Student: The target is a SpaA-like prealbumin fold domain-containing protein from Cytophagales.

Target sequence: MSFANFSFTNTDRTDDQIFNTNLKLTVLDEMGNPVEGATIKLYENEEDYNASENHIKEVFKTDKRGRVTIKDLDAEKYFVNVEKGDLNNYMTGNIVGPLENAKLNKANIIIN

Starting nanobody, numbered sequentially: EVQLVESGGGLVQAGGSLRLSCVASGITIDDGHMAWYRQPPGNERDWVATIVDDETFYADSVKGRFTVSRDNAKNTLYLQMNSLEPEDTATYYCWDFEHEIWGQGTLVTVSS

This is the structural model for those sequences.
């Protein structure tokens, strides 16, 4: 773990400590319905995304609400492949970010 | 107890406007994933509009005439319906995707 949880007292500082940079993705169809069980791969650059190689972390799947939270990212932009059956995000947007550091970043991905 | 209560329905002439309200209690709807559906007499419940965060989705039959919105201070979802047509006659329901609850509905009748 490169980041540790710090316990903070209420002495003379705010409780704003170094937080991980996280990304919450919500996968939606064109009606705005959540898409459960969509496969998500995250890439650091366009070359790897286009080649479908070297996705970072694991392959993710969305939950019943169409969501997944990907933790411990950098304040960068990422390329995202999302697929469920024949539906995908190729025409609806494949770039998220740049992420804001030390926050829970949120993005919606539409597949069609 | 978690409840959604619709109001604002009534009898209106074709070409008129109505604004429906869906007041939530027992939950907050801030940045929530919610939708409006309608059930025409003798027919199945049809999707009308969805809102998630700041993104909105509309059925083709209502695009340009209906607007879904949210007032977080009042914990209320709205549906502004303009240029109403007799085919818009239905009981309108709000739906919350996270809690999977329906409101009780509000009847809209559009006379020619």
């Amino acid at each position: 773990m490169s980041f540790a949880n710090f316990s903070f007292t209420n002495t003379d500082r705010t409780d704003d400590q170094i937080f991980n940079t996280n990304l919450k993705l919500t996968v939606l169809d064109e009606m705005g319905n959540p898409v459960e069980g969509a496969t998500i791969k995250l890439y650091e650059n366009e070359e790897d995304y286009n080649a479908s190689e070297n996705h970072i972390k694991e392959v993710f799947k969305t939950d019943k609400r169409g969501r997944v939270t990907i933790k411990d990212l950098d304040a960068e932009k990422y390329f995202v492949n999302v697929e469920k059956g024949d539906l995908n995000n190729y025409m609806t947007g494949n770039i998220v970010g740049p992420l804001e550091n030390a926050k829970l970043n949120k993005a919606n991905i539409i597949i069609n | 107890e978690v409840q959604l209560v619709e109001s604002g329905g009534g009898l209106v002439q074709a070409g008129g406007s109505l604004r429906l309200s869906c007041v939530a209690s027992g939950i907050t709807i801030d940045d929530g994933h919610m939708a409006w559906y309608r059930q025409p007499p003798g027919n199945e419940r049809d999707w009308v509009a969805t809102i998630v965060d700041d993104e909105t989705f509309y059925a083709d039959s209502v695009k340009g005439r209906f607007t879904v919105s949210r007032d977080n201070a009042k914990n209320t979802l709205y549906l502004q319906m303009n240029s109403l047509e007799p085919e818009d006659t239905a009981t309108y329901y709000c739906w919350d995707f996270e809690h999977e609850i329906w409101g009780q509905g509000t009847l809209v009748t559009v006379s020619s």

Tutor: Every structure and binding effect discussed here is predicted, and none is measured.

Student: What does Phe97→Leu do in the binder's CDR3?

Tutor: Phe97 rests against target Pro34. With leucine, predicted affinity falls sharply, and no reliable binding pose emerges. Aromatic rings often stack well on proline, so losing that flat face may be the cause. The starting design remains the incumbent, the best so far and the base for each new design.

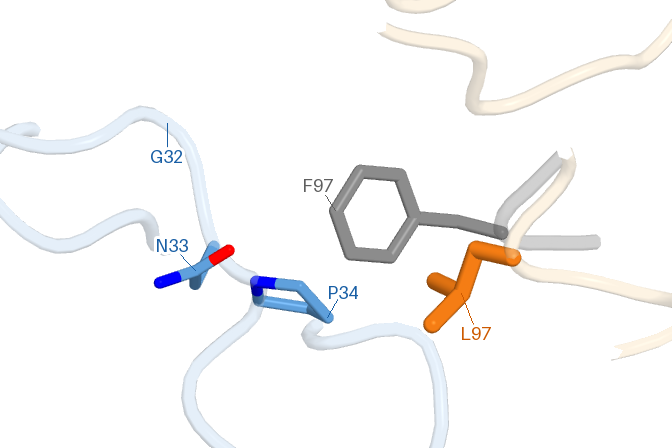
Phe97→Leu, with the old side chain in gray, the new one in orange, and target Gly32, Asn33 and Pro34 in blue. Throughout, dashed lines are the polar contacts of just the one model drawn; the text follows the consensus of the predictions, so the two can differ.

Student: And Phe97→Gly?

Tutor: This removes the side chain over target Pro34 altogether, and the calculation strongly disfavors it. The binder's placement is again uncertain, plausibly because glycine leaves the proline uncovered.

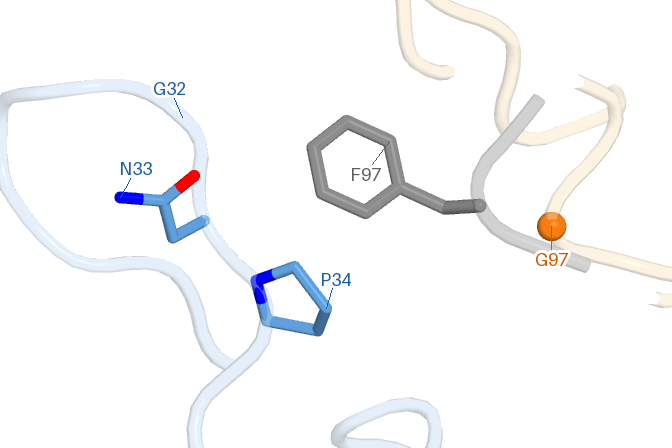
Phe97→Gly beside target Gly32, Asn33 and Pro34.

Student: What about Phe57→Lys with Glu98→Lys?

Tutor: Phe57, in CDR2, lies against target Leu28, Glu30, Met31, Gly32 and Ile110, while Glu98, in CDR3, grazes target Arg65 and Arg67. By the model, this design is much less likely to bind, and it has no dependable pose. Either lysine could be responsible, since one brings charge to a largely nonpolar patch and the other approaches positive arginines.

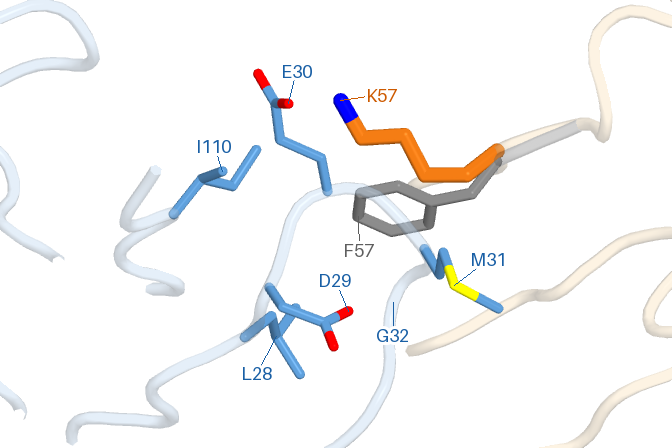
Phe57→Lys, overlaid on the earlier pose, near target Leu28, Met31 and Ile110.

Student: Suppose Phe57→Leu is paired with Phe97→Leu?

Tutor: These replace the rings on the target's Leu28 patch and on its Pro34. Predicted affinity falls. Leu57 keeps only target Ile110, and Leu97 still meets Pro34. Binder Trp47 gains a hydrogen bond to the target's Met31 backbone, while binder Val52 and Glu55 settle against target Asn108. Reduced coverage at 57 probably costs something, but the contacts do not clearly explain why the pair loses less than Phe97→Leu alone.

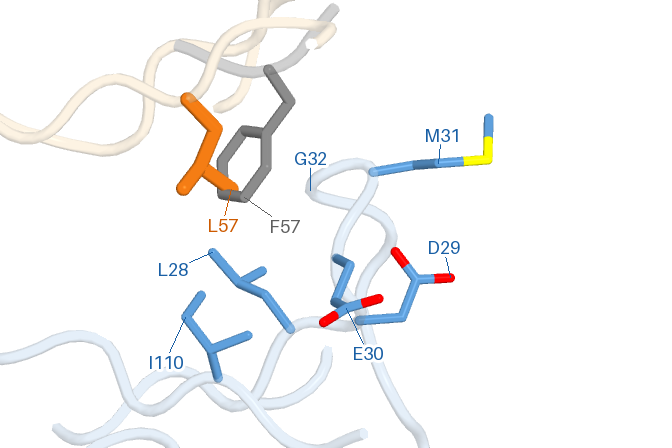
Phe57→Leu with target Leu28, Met31 and Ile110.

Student: How does Asp53→Ser fare?

Tutor: Asp53, in CDR2, only brushes target Asn108. The substitution is expected to hurt. Serine brushes the same residue, so the contacts offer no explanation.

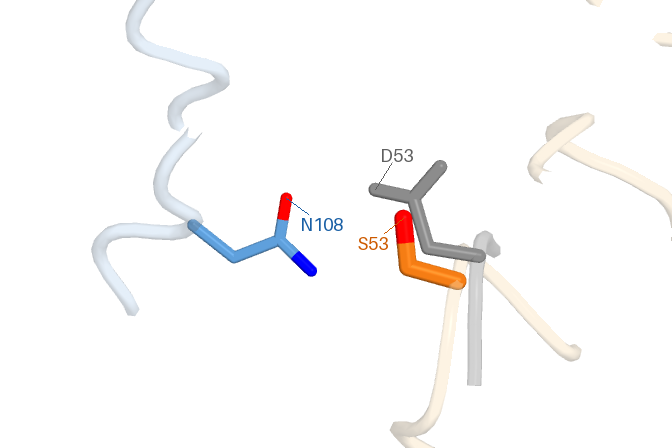
Asp53→Ser next to target Asn108.

Student: What if Asp53→Ser comes with Thr50→Pro and Phe57→Tyr?

Tutor: Thr50, also in CDR2, hydrogen-bonds to the target's Met31 backbone and touches its Gly32, on the same loop that Phe57 covers. The combination is heavily disfavored by the calculation, with no convincing pose. Proline lacks threonine's hydroxyl and tyrosine adds one to a packed site, but their effects cannot be separated from the serine's.

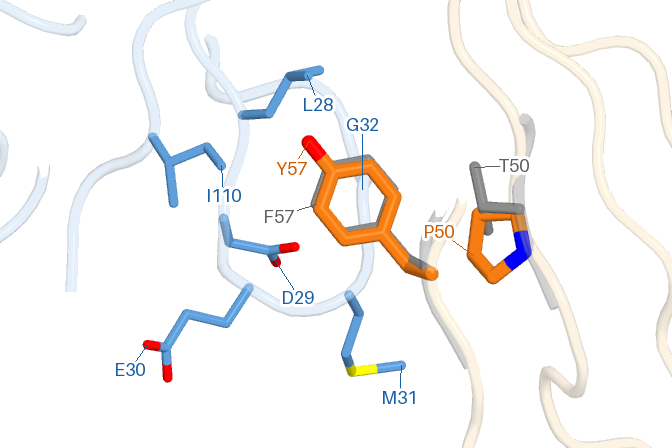
Phe57→Tyr and Thr50→Pro, overlaid on the earlier pose, near target Leu28, Met31 and Gly32.

Student: And Thr50→His with Asp53→Thr?

Tutor: Thr50 holds the target's Met31 backbone, and Asp53 skims its Asn108. Predicted affinity drops steeply. His50 bonds to the target's Gly32 backbone instead and contacts Gly32 and Asn33. Thr53 meets target Lys106, as does binder Asp31, which also gains a salt bridge to target Lys24. The bulkier histidine may shift the binder into a poorer fit despite these added contacts.

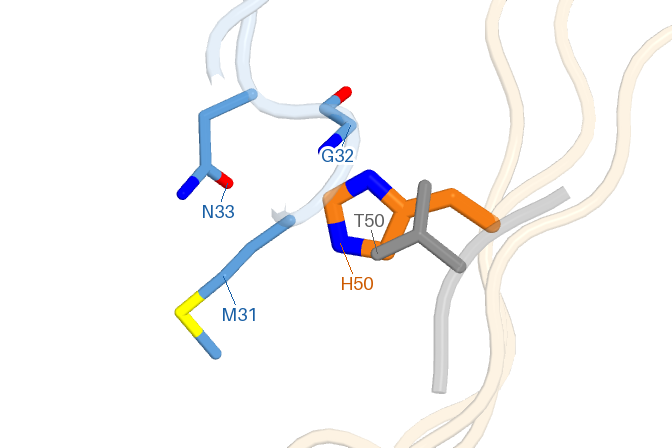
Thr50→His beside target Met31, Gly32 and Asn33.

Student: What happens with Phe57→Arg and Glu98→Tyr?

Tutor: Phe57 spans the patch between target Leu28 and Ile110, and Glu98 sits at the edge of target Arg65 and Arg67. The model finds binding far less likely and cannot place the binder with confidence. A charge at 57 is again a suspect, although the tyrosine may contribute.

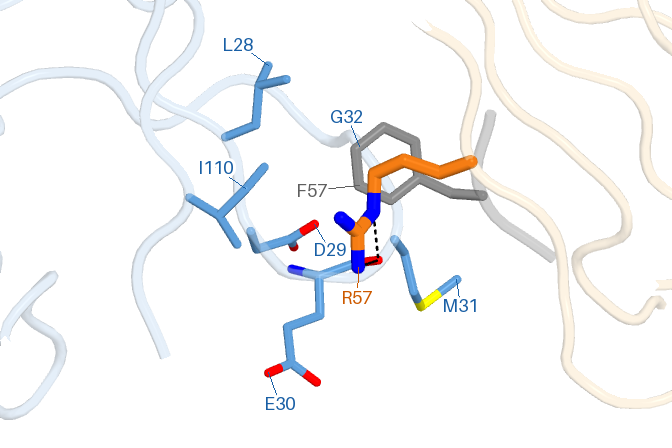
Phe57→Arg with target Leu28, Glu30 and Ile110.

Student: How about Thr50→Val, Glu55→Tyr and Phe57→Pro?

Tutor: Glu55, in CDR2, hydrogen-bonds to target Asn108, while the other two hold the target's Met31 loop. Together the substitutions are expected to hurt badly. Tyr55 reaches target Leu28 and Ile110 and bonds to the Glu30 backbone, but Val50 keeps only target Gly32, and Pro57 only Met31. The tyrosine apparently cannot make up for the lost threonine bond and phenylalanine packing.

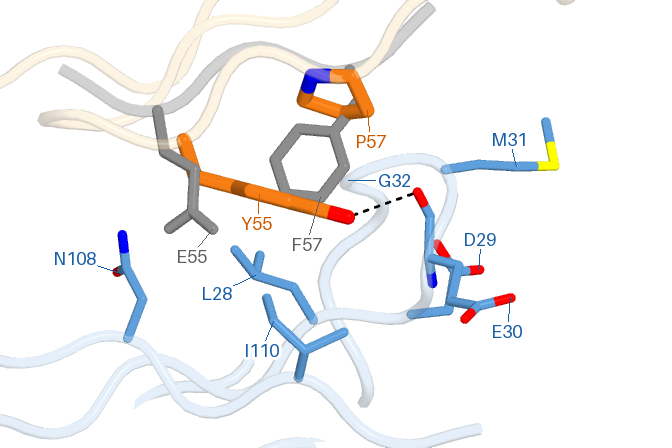
Phe57→Pro and Glu55→Tyr among target Leu28, Glu30, Met31, Asn108 and Ile110.

Student: What do Asp53→Ser, Thr56→Ile and Glu98→Asp do together?

Tutor: Thr56, in CDR2, has no lasting target contact. Asp53 only brushes target Asn108, and Glu98 the two target arginines. Predicted affinity rises, and this design becomes the incumbent. Asp98 forms a salt bridge with target Arg67 and hydrogen-bonds through its own backbone to Arg65, while Ser53 and Ile56 gain no contacts. The shorter acid may position its charge better, though no design isolates that substitution.

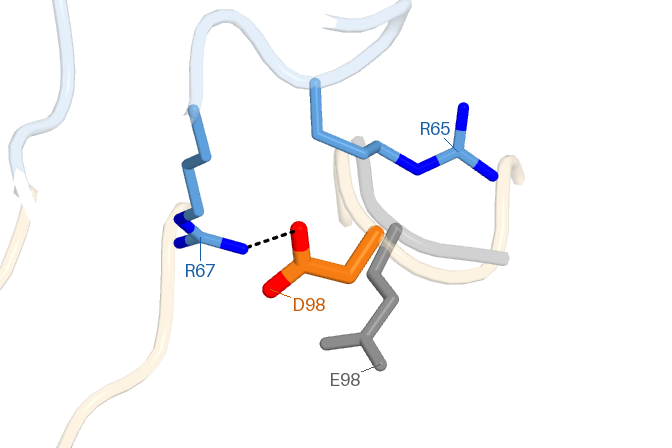
Glu98→Asp facing target Arg65 and Arg67.

Student: From there, what about Ser53→Gly and Glu100→Asp?

Tutor: Ser53 lightly touches target Asn108, and Glu100, in CDR3, lies along target Arg65 in a salt bridge. The calculation strongly disfavors the pair and yields no trustworthy pose. Aspartate may be too short here, or glycine may loosen CDR2.

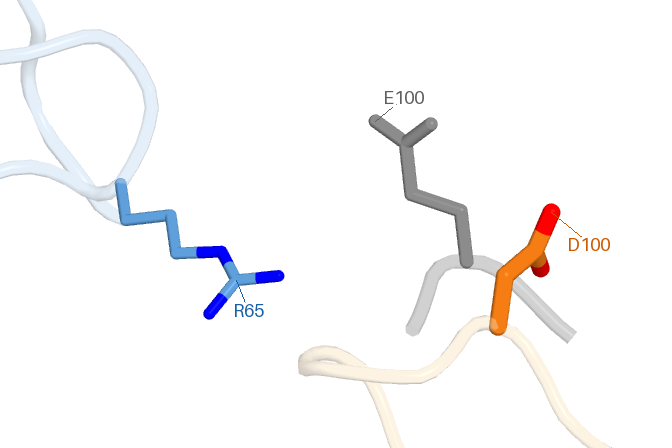
Glu100→Asp near target Arg65.

Student: And Asp31→Ser, His33→Leu and Phe57→Tyr?

Tutor: In CDR1, Asp31 pairs with target Lys106, while His33 bonds to the target's Gly32 backbone and leans on its Pro34. Phe57 covers its usual patch. This design is much less likely to bind, by the model, and its pose is unresolved. Removing both a charge and a hydrogen-bonding group could explain that, so tyrosine's own effect remains unknown.

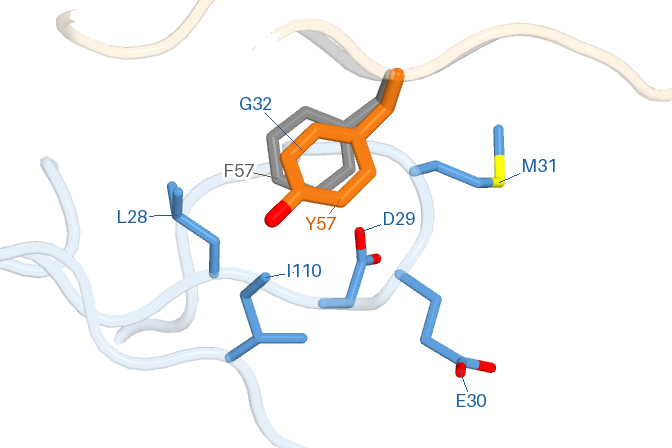
Phe57→Tyr, overlaid on the earlier pose, near target Leu28, Gly32 and Ile110.

Student: What does Glu55→Leu do alone?

Tutor: It gives up glutamate's hydrogen bond to target Asn108. The calculation favors it, so Leu55 joins the incumbent. Leucine nestles against target Asn108 and Ile110, suggesting that nonpolar packing on this strand is worth more than a hydrogen bond for which water can compete.

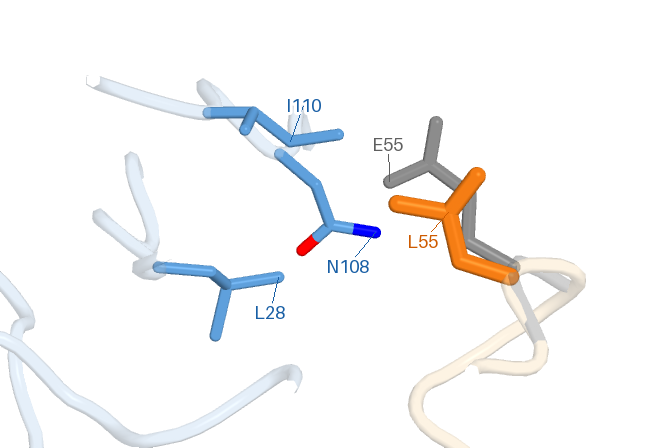
Glu55→Leu with target Leu28, Asn108 and Ile110.

Student: What about His33→Trp with Asp98→His?

Tutor: His33 engages target Gly32 and Pro34, and Asp98 holds target Arg65 and Arg67. Predicted affinity falls a long way. Trp33 keeps both histidine contacts and adds target Leu28, Asn33 and Arg65, but His98 merely grazes Arg65. The lost salt bridge and backbone bond at 98 are a likely cost, and tryptophan may also crowd the site.

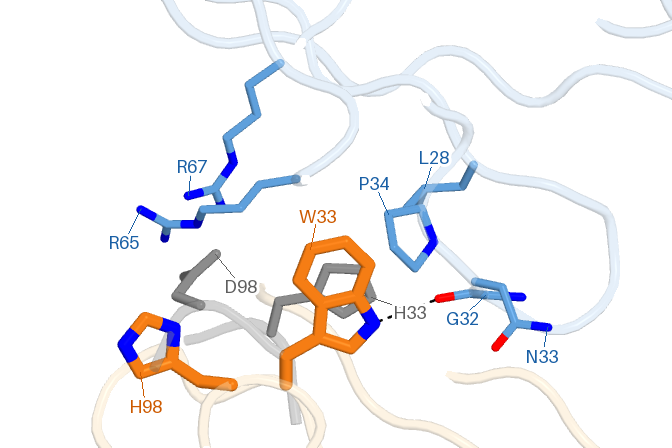
His33→Trp and Asp98→His near target Gly32, Pro34, Arg65 and Arg67.

Student: How do Thr50→Tyr, Phe97→Trp and His99→Tyr fare?

Tutor: Thr50 bonds to the target's Met31 backbone, Phe97 covers its Pro34, and His99, in CDR3, scarcely reaches its Arg65. The set is expected to hurt greatly, and no clear pose emerges. All three side chains grow, so crowding is plausible, but none can be singled out.

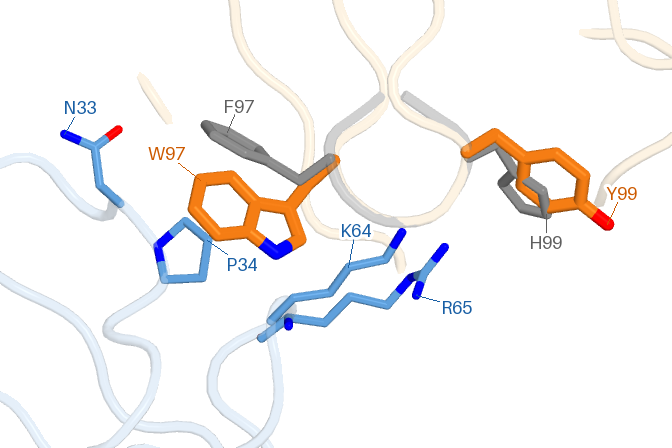
Phe97→Trp and His99→Tyr, overlaid on the earlier pose, near target Pro34, Lys64 and Arg65.

Student: And His33→Phe by itself?

Tutor: His33 combines a bond to the target's Gly32 backbone with packing against Pro34. With phenylalanine, modelled binding becomes far less likely and the placement uncertain. The ring is still aromatic but lacks nitrogen, which suggests that histidine's hydrogen bond matters.

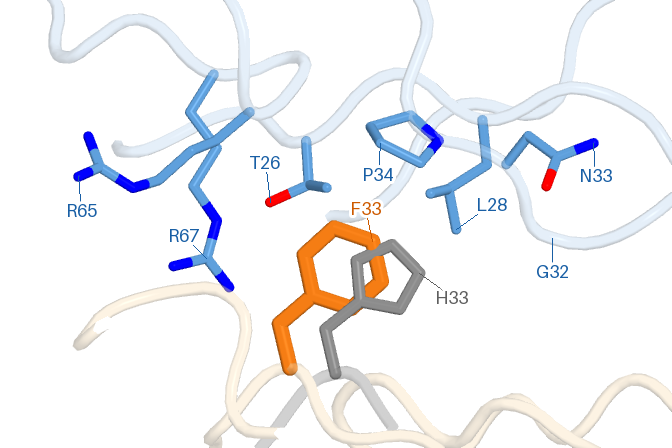
His33→Phe among target Leu28, Gly32, Pro34 and Arg65.

Student: What happens with Met34→Leu and Ser53→Asp?

Tutor: Binder Met34, in CDR1, makes no persistent target contact, and Ser53 just skims target Asn108. The pair is expected to help, and both substitutions pass into the incumbent. The restored Asp53 now forms a salt bridge with target Lys106 and a hydrogen bond to Asn108, while Leu34 stays off the interface. Aspartate is the likelier contributor, consistent with the earlier cost of Asp53→Ser, though leucine could act indirectly.

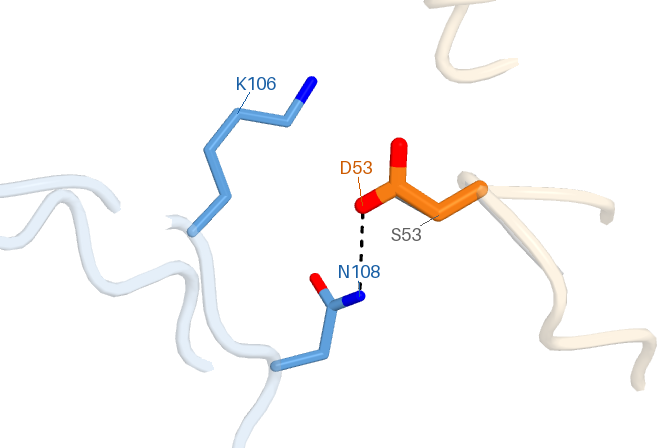
Ser53→Asp beside target Lys106 and Asn108.

Student: What about Phe57→Asn?

Tutor: Phe57 still covers target Leu28, Ile110 and the loop from Glu30 to Gly32. Predicted affinity falls sharply. Asn57 bonds to target Asn108 and touches Ile110 but leaves the loop. Binder Trp47 picks up loop contacts, yet Thr50 loses its bond to target Met31, and Asp53 its bond to Asn108. The broad ring probably helps keep those other residues seated.

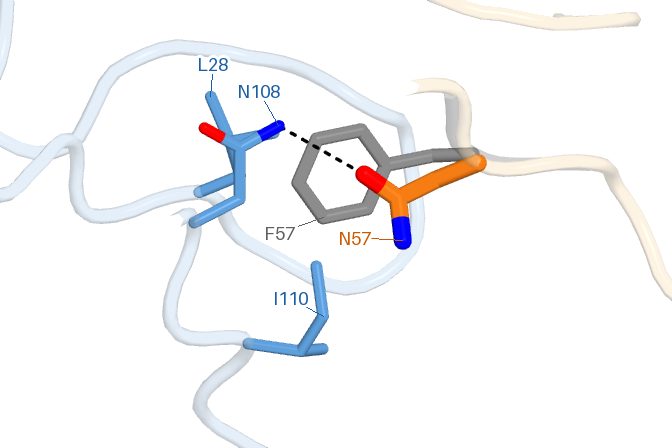
Phe57→Asn, with the old binder overlaid on the new pose, near target Leu28, Asn108 and Ile110.

Student: And Phe97→His?

Tutor: In the incumbent, Phe97 lies against target Asn33 and Pro34. Histidine is strongly disfavored by the calculation. It touches the same residues, so the contacts do not explain the loss. Perhaps a smaller, more polar ring covers proline less well.

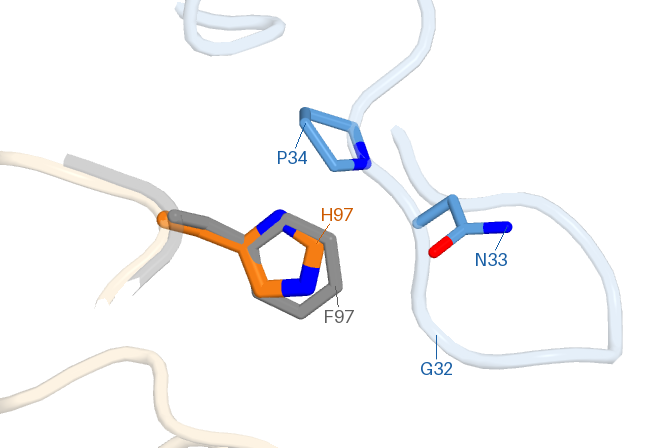
Phe97→His beside target Gly32, Asn33 and Pro34.

Student: Which design is best overall?

Tutor: The one carrying Met34→Leu, Glu55→Leu, Thr56→Ile and Glu98→Asp, with aspartate back at 53. By the model it is far more likely to bind than the starting nanobody, and its interface is confidently predicted.

Final sequence: EVQLVESGGGLVQAGGSLRLSCVASGITIDDGHLAWYRQPPGNERDWVATIVDDLIFYADSVKGRFTVSRDNAKNTLYLQMNSLEPEDTATYYCWDFDHEIWGQGTLVTVSS

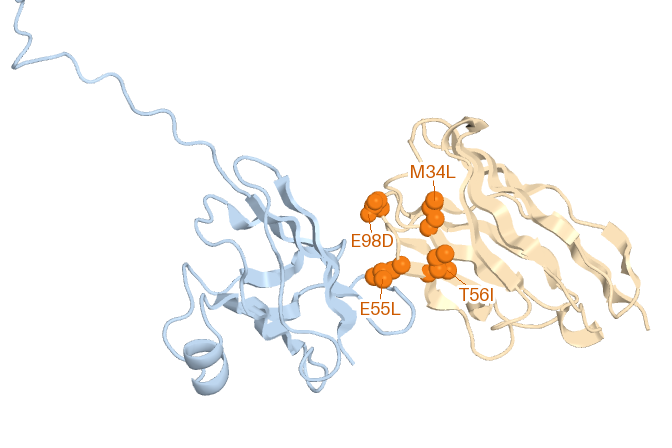
The final complex, with the target in pale blue, the binder in pale orange, and side chains that differ from the start as orange spheres.

Student: So what does this target want from a binder?

Tutor: The predictions favor a close fit around the target's stretch from Leu28 to Pro34. Binder Phe57 and Phe97 supply broad nonpolar rings, supported by Trp47 and Val52, while Thr50 and His33 supply compact side chains that hydrogen-bond to the loop's backbone. Leucine is preferred to glutamate at 55, beside target Asn108.

Around that core, they favor acids facing the target's positive residues: Asp53 at Lys106, Asp98 at Arg67 and Glu100 at Arg65. The length of each acid may matter as well as its charge.

They argue against smaller or more polar side chains at 57 and 97, and against losing the hydrogen bond at 33. Replacing Thr50 or removing the acid at 98 also looks risky, although that evidence comes only from designs with several substitutions.